Designing a nanobody against a MORN repeat protein

The starting design is a nanobody that lays its three binding loops across the strands of its target, a MORN repeat variant from Streptomonospora.

Target sequence: MGMRVTDADVEQDDDGTVLYRGAPYTGEVVEVAPGGTVVALVTYHRGREHGPWCEWYPDGTPRVEGRVEFGRGAVGTWRTWHANGRLAEEHEFDDLGRRRAERRWDSEGTPTAERVYPDPA

Starting nanobody: EVQLVESGGGLVQPGRSLTLSCAASGSEYFPVLVGWYRQAPGKQRELVAAIKFRLINYADSVKGRFTISRDNAKNSIYLQMNSLRPEDTALYYCARLRYDLPPLAYWGQGTQVTVSS

Folding the sequences together gives this model.
């Protein structure tokens, strides 16, 4: 069970470390739109982005889903959706944060782009 | 996908100021995790300034000179650029914050800032 606070509860020091009540924060930070919908969630470990990264449209439809590891950036599969709920983008990263693939669809569900990246080694 | 449209670029002399604007096109909800990126010819895109929730970050190269702000009443984000230098010459983009920087072909047109004597 992770701690969750709103963006109003956190501060940031000069180095970009996110603080809760003066200490580096571990847990989730959310923004709630007027009307009560959670529209963004970013997870922190010791004040640095680490863990789930999620965004939603104001109607609650998913917009972005992915994971960050501190020092590596995006890892695993990142997805975005059009406002109509259809998949828009899919990006694959390895466990070192290196891009491996990307795919895109228009709002009608038609594929519009695909790229596979060569192995970095 | 939300289209964010940049404006306000131009040609200015070193030491002068410029304000960039960013608005969502159409009826799309304006993102709460947004930033300004820039790309000079032959260089990689770099994040210049970001708003995450109400938290603001700047690249070291622009700290103290650039200010990002959000005006919720106008559904807009601004980048105030003061004390401009030739090194700030670039195409500037407003975009949702992304660790997964997609190719430029999937970004908007951007707004050109040129700092030259």
């Amino acid at each position: 069970m992770g701690m969750r606070v709103t963006d109003a509860d956190v501060e940031q020091d000069d180095d970009g470390t996110v603080l809760y009540r003066g200490a580096p924060y571990t847990g989730e930070v959310v923004e709630v739109a007027p009307g009560g919908t959670v529209v963004a969630l970013v997870t922190y470990h010791r004040g640095r982005e680490h863990g789930p990264w999620c965004e939603w449209y104001p109607d609650g439809t998913p917009r972005v889903e992915g994971r960050v590891e501190f020092g590596r950036g995006a890892v695993g599969t990142w997805r975005t959706w059009h406002a109509n709920g259809r998949l828009a983008e899919e990006h694959e990263f390895d466990d070192l944060g290196r891009r491996r693939a990307e795919r895109r669809w228009d709002s009608e569900g038609t594929p519009t782009a695909e790229r596979v990246y060569p192995d970095p080694a | 996908e939300v289209q964010l449209v940049e404006s306000g670029g131009g040609l200015v002399q070193p030491g002068r100021s410029l304000t960039l604007s960013c608005a969502a096109s159409g009826s799309e909800y304006f993102p709460v995790l947004v930033g300004w990126y820039r790309q000079a010819p032959g260089k990689q895109r770099e994040l210049v300034a970001a708003i995450k929730f109400r938290l603001i970050n700047y690249a070291d190269s622009v700290k103290g000179r650039f200010t990002i702000s959000r005006d919720n009443a106008k559904n807009s984000i601004y980048l105030q650029m003061n004390s401009l230098r030739p090194e700030d010459t670039a195409l500037y983009y407003c975009a949702r914050l992304r660790y997964d920087l997609p190719p430029l072909a999937y970004w908007g047109q951007g707004t050109q800032v040129t700092v030259s004597s």

Numbering runs sequentially along each chain, without an antibody scheme. The binder's CDR1 rests on target Glu31, Val39 and Trp53. CDR2 covers a patch including target Val10, Val18 and Val42, while CDR3 stretches from target Trp53 across Trp78 to Arg104. Every structure and outcome here is a computational prediction, judged at the interface, rather than a measurement.

1. Q: Where does the R96N, D100W variant stand relative to the starting design?

A: About level in predicted binding, so the start remains the running best. Binder Arg96 sits near the like charge of target Arg63, and binder Asp100 near that of target Glu89. Both mismatches disappear: Asn96 has no lasting partner, while Trp100 hydrogen-bonds to Glu89 and adds packing against target Val64, Trp78 and Thr80. However, a hydrogen bond to target His91 goes, the pose shifts and CDR1 contacts rearrange, so gains and losses may cancel.

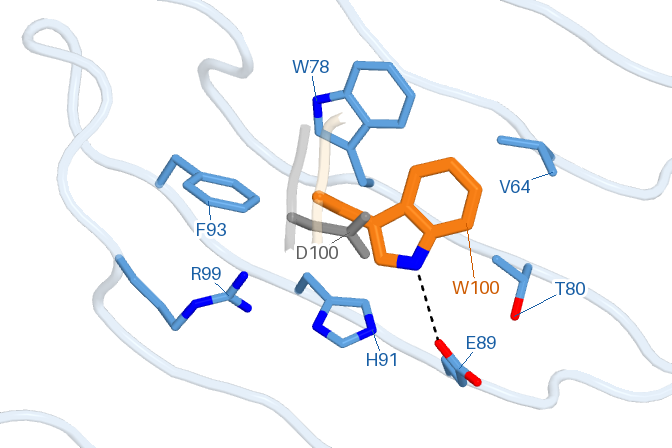
D100W is shown with the old side chain gray, the new one orange, and target residues including Trp78, Glu89 and His91 blue. Throughout, dashed lines are the polar contacts of just the one model drawn; only those that persist from model to model count as bonds in the text.

2. Q: How is binding affected by F53D, R96W and P103L?

A: Very negatively, in the prediction. The variant has no reliable pose, so its contacts cannot be read. Binder Phe53 normally covers target Val29, Val30 and Val42, beside Asp7 and Glu31. Aspartate would plausibly suit this greasy, acid-edged patch poorly, but the other mutations may share the blame.

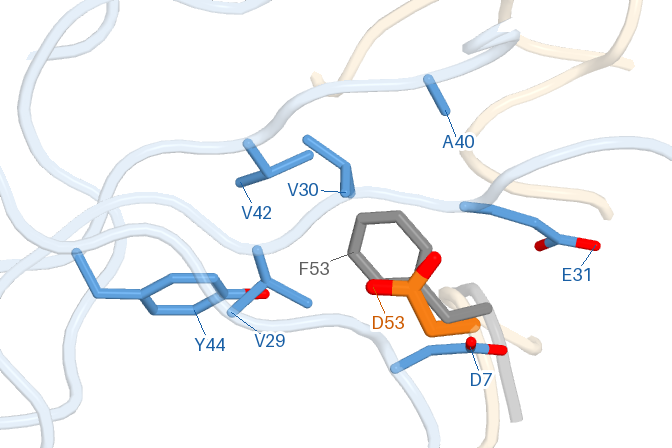
F53D is laid onto the earlier design's pose, beside target Asp7, Val29, Glu31 and Val42.

3. Q: Briefly, what do P31A and L55F do to binding?

A: They greatly improve predicted binding, and both are carried forward. Binder Phe55 meets the same target residues as leucine, Val10, Glu11, Gln12 and Val18, and its broader ring may cover them better. Binder Ala31, like the proline, only grazes the target, but removing proline may free CDR1 to settle differently. Binder Glu28 gains a salt bridge to target Arg63, and binder Tyr29 and Val32 gain backbone hydrogen bonds to target Arg63 and Glu31, respectively. Neither mutation can claim the gain alone.

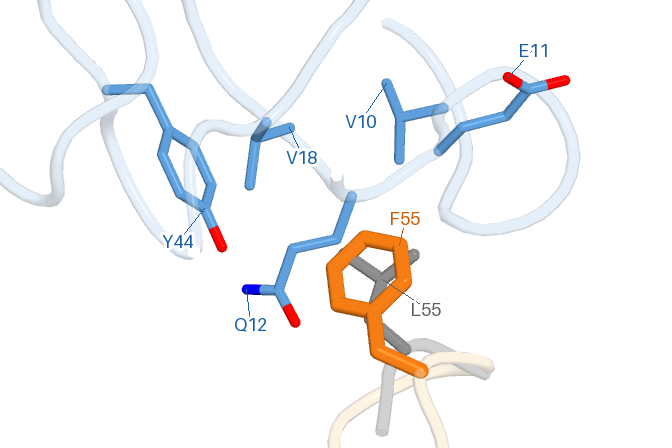
L55F appears against target Val10, Glu11, Gln12 and Val18.

4. Q: Where do F55L, R98Y and L101D leave the design relative to the running best?

A: Behind it, as modelled. Binder Tyr98 trades a salt bridge with target Glu89 for hydrogen bonds and packing around Glu89 and His91. Meanwhile, binder Leu55 loses target Val10 and Val18, and binder Asp101 abandons leucine's contacts with target Trp78, His91 and Phe93. The lost nonpolar packing probably outweighs anything tyrosine adds.

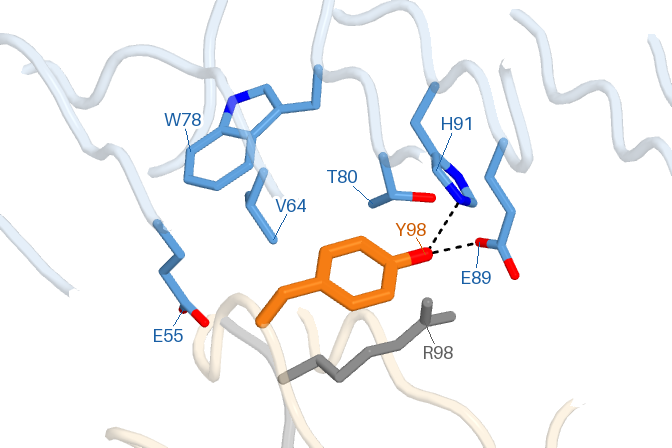
R98Y appears among target Val64, Thr80, Glu89 and His91.

5. Q: How does binding respond to Y29F and Y99R?

A: Negatively, by prediction. Binder Arg99 gains a salt bridge to target Glu49 and keeps Trp53, but gives up tyrosine's contacts with target Val68, Gly73, Ala74 and Trp78. Binder Phe29, lacking the hydroxyl, no longer reaches target Ala33 and Pro34. The new charge pair seems too little compensation.

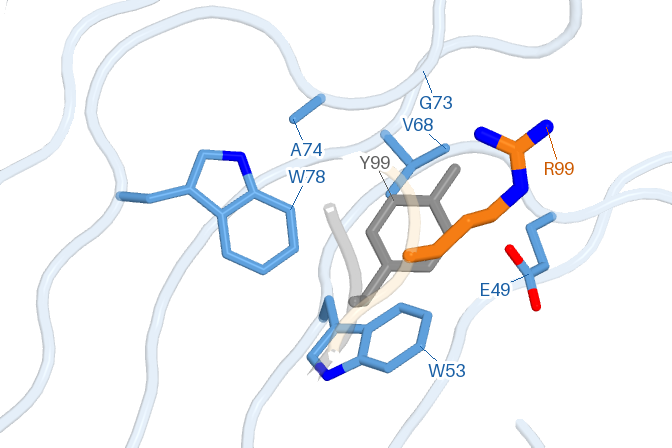
Y99R is shown with target Glu49, Trp53, Val68 and Trp78.

6. Q: In short, what do F55L and L101R mean for binding?

A: They severely impair modelled binding. Binder Leu55 again leaves target Val10 and Val18. Binder Arg101 finds no stable partner, whereas leucine lies against target Trp78, His91 and Phe93. Together with step 4, this suggests that the aromatic patch welcomes neither charge, although F55L accompanies both tests.

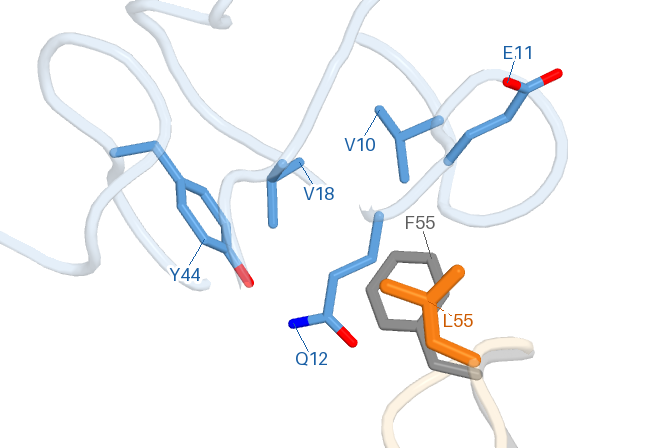
F55L is shown beside target Val10, Glu11, Gln12 and Val18.

7. Q: How does the F55Y, R98Q variant compare with the running best?

A: It is predicted to fall behind. Binder Tyr55 hydrogen-bonds to the backbone of target Val10 and Glu11 but loses Val18. Binder Gln98 surrenders the salt bridge to target Glu89 and merely brushes the surface. Polar groups must shed water to pair up, so the new hydrogen bonds may not repay these losses.

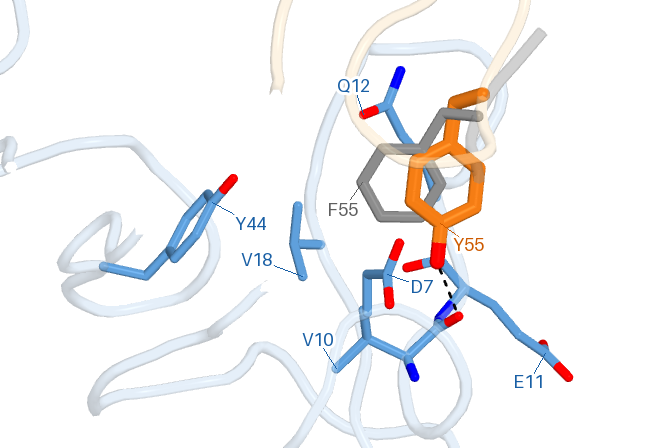
F55Y appears with target Val10, Glu11, Gln12 and Val18.

8. Q: How is binding affected by V32H and F55S?

A: Very negatively, as computed. Of the ring's target partners, little Ser55 retains only Gln12, probably leaving the valines uncovered. Binder His32 keeps its backbone hydrogen bond but exchanges target Ala40 and Glu55 for Val42. Binder Arg54 also loses its salt bridge to target Asp7.

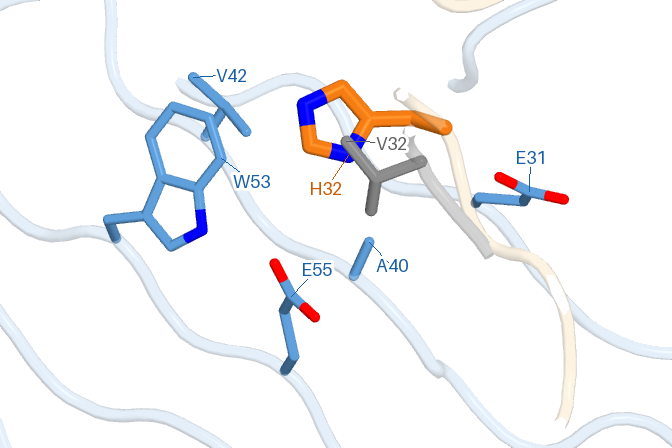
V32H is shown among target Glu31, Ala40, Val42, Trp53 and Glu55.

9. Q: Briefly, what do K52H and R54K do to binding?

A: They impair it, in the model. Binder His52, shorter than lysine and mostly neutral, loses the salt bridge to target Glu49. Binder Lys54 leaves arginine's partners, target Asp7 and Ala8, and pairs with target Glu11 instead. Even a mutation that preserves charge can redirect a salt bridge.

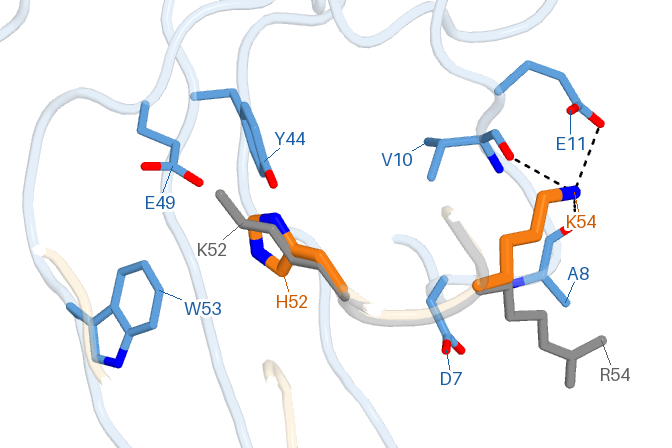
R54K and K52H appear with target Asp7, Ala8, Glu11 and Glu49.

10. Q: Where does the E28D, R98I, P103D variant stand against the running best?

A: Ahead in predicted binding, and all three mutations are kept. Binder Asp28 preserves the salt bridge to target Arg63 and adds packing there. Binder Ile98 gives up target Glu89, but escapes the like charge of target Arg104 and nestles against Val64 and Trp78. Binder Asp103 forms a salt bridge with target Arg99 where proline has no lasting contact, although it approaches the negative target Glu102. Better matching of charge and nonpolar surface plausibly explains the joint gain.

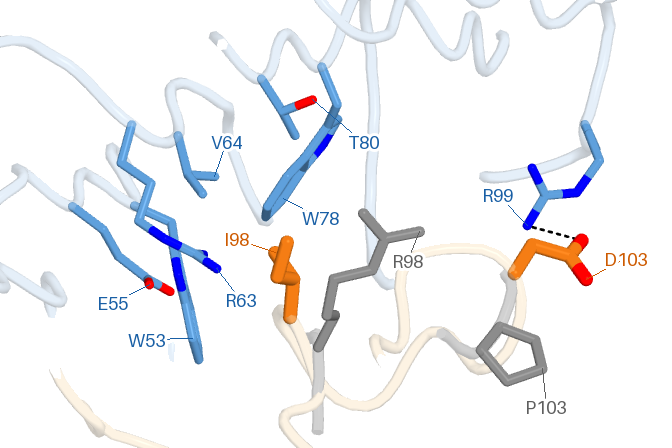
R98I and P103D are shown with target Val64, Trp78 and Arg99.

11. Q: How do Y29L and V32Y affect binding?

A: Negatively, the prediction says. Binder Tyr32 adds hydrogen bonds to target Tyr44 and Glu49 but loses the backbone bond to target Glu31. Binder Leu29 lets go of everything tyrosine covers: target Ala33, Pro34, Val39 and Pro58. Aromatic rings stack well on prolines, which may make that loss costly.

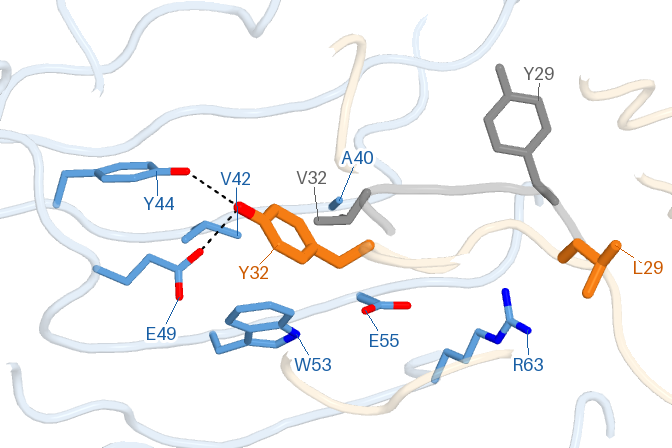
V32Y and Y29L appear with target Val42, Tyr44, Glu49 and Trp53.

12. Q: In short, what do L33Y and R96Y mean for binding?

A: They improve computed binding and join the running best. Binder Arg96 forms a salt bridge with target Glu55 but lies against the positive target Arg63. Neutral Tyr96 hydrogen-bonds to both and still rests on Arg63, presumably without the repulsion. Binder Tyr33 only skims target Trp53, where leucine has no steady partner, but its contribution cannot be excluded.

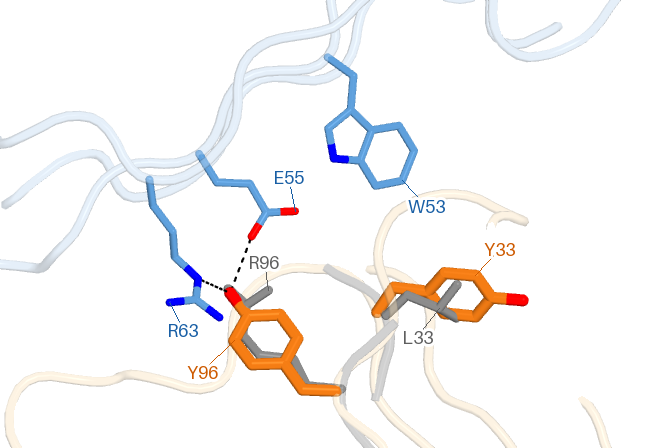
R96Y and L33Y are shown beside target Trp53, Glu55 and Arg63.

13. Q: Where do K52S and L97G place the design relative to the running best?

A: Far behind, as predicted. Binder Ser52 loses the salt bridge to target Glu49, echoing step 9, and the pose moves. Binder Leu97 hardly touches the target, so its contacts explain little, though glycine might loosen CDR3.

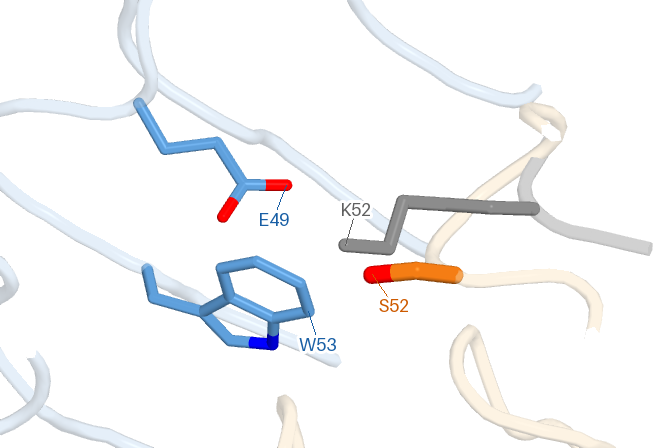
K52S appears beside target Glu49 and Trp53.

14. Q: How does binding respond to R54L and Y99L?

A: Very negatively, in the model. Binder Leu54 still touches target Asp7 but cannot form a salt bridge. Binder Leu99 keeps target Gly73 and Ala74 while losing Trp53, Val68 and Trp78, and the nanobody shifts. Being hydrophobic may not suffice where tyrosine spans both tryptophans.

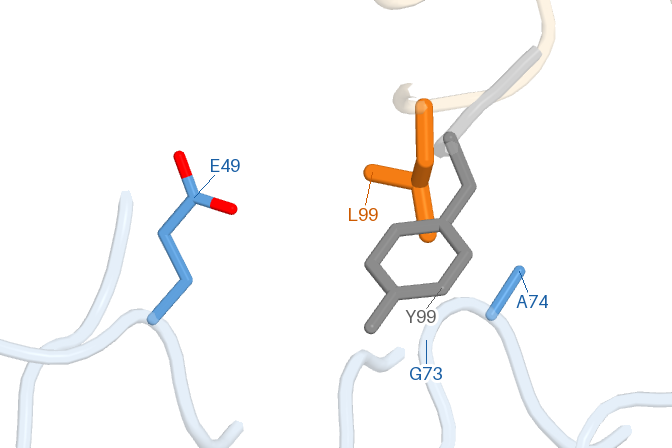
Y99L is shown near target Glu49, Gly73 and Ala74, with the old binder laid onto the new pose.

15. Q: Briefly, what do F55Y and Y99A do to binding?

A: They sharply impair predicted binding. Binder Tyr55 again trades target Val18 for hydrogen bonds to the target backbone. Binder Ala99 still touches target Trp53 and Trp78 but loses Val68, Gly73 and Ala74. Like arginine and leucine, it covers only part of tyrosine's site, which may contribute to the drop.

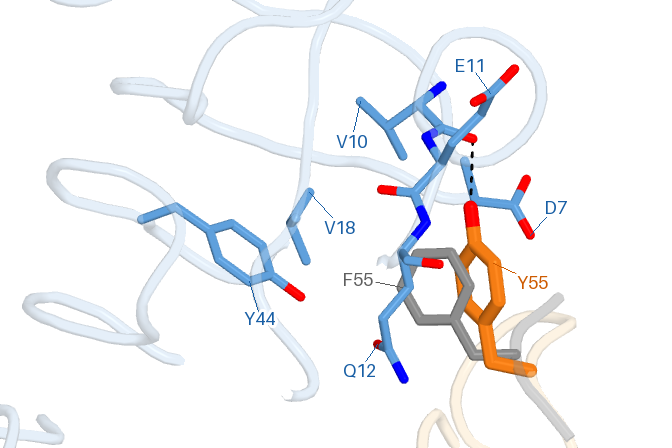
F55Y is shown against target Val10, Glu11, Gln12 and Val18.

16. Q: How does the V32H, F53I variant compare with the running best?

A: It is computed to lie far behind. Binder Ile53 loses the ring's contacts with target Val29 and Tyr44. Binder His32 finds hydrogen bonds to target Val39 and Arg63 but leaves Glu31 and Trp53. The pose shifts and binder Leu101 comes off target Ala74 and Trp78, so the cost may extend into CDR3.

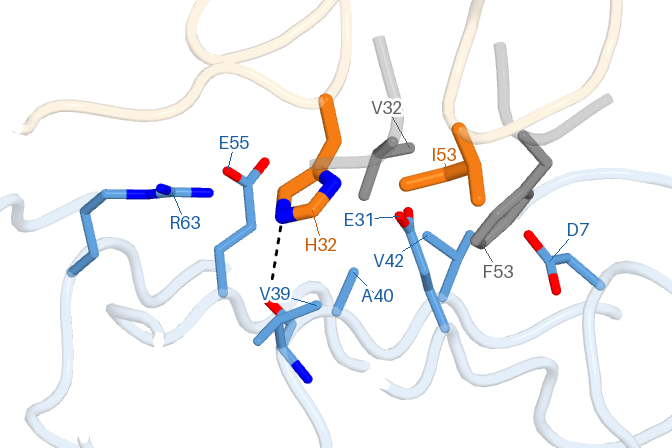
V32H and F53I appear among target Glu31, Val39, Val42 and Arg63.

The best design overall comes from step 12 and carries E28D, P31A, L33Y, L55F, R96Y, R98I and P103D. Its interface is confidently modelled, and it is predicted to bind far better than the start.

Final nanobody: EVQLVESGGGLVQPGRSLTLSCAASGSDYFAVYVGWYRQAPGKQRELVAAIKFRFINYADSVKGRFTISRDNAKNSIYLQMNSLRPEDTALYYCAYLIYDLPDLAYWGQGTQVTVSS

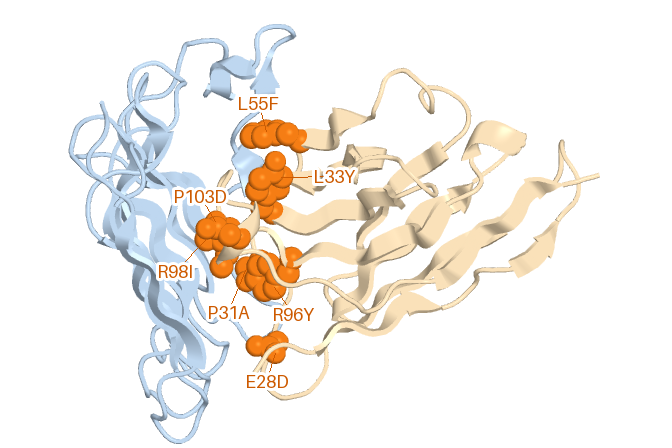
The final complex shows the target in pale blue, the binder in pale orange, and side chains that differ from the start as orange spheres.

What does this target want from a binder? Because the mutations come in groups, each preference is an inference. The predictions favor aromatic rings over the target's nonpolar patches: binder Phe53 on Val29 and Val42, binder Phe55 on Val10 and Val18, binder Tyr99 across Trp53 and Trp78, and binder Tyr29 against Pro34 and Pro58. They also favor aliphatic side chains at binder positions 98 and 101, beside target Trp78, and compact Ala31 and Val32 in CDR1.

Around this packing, the favored charges pair binder Lys52 with target Glu49, binder Arg54 with target Asp7, binder Asp28 with target Arg63, and binder Asp103 with target Arg99. Where opposite target charges meet, a neutral hydrogen-bonding tyrosine appears to suit binder position 96. The predictions discourage shrinking the rings, adding a hydroxyl to binder Phe55, enlarging binder Val32, breaking the CDR2 salt bridges, and putting charge at binder positions 53, 99 or 101.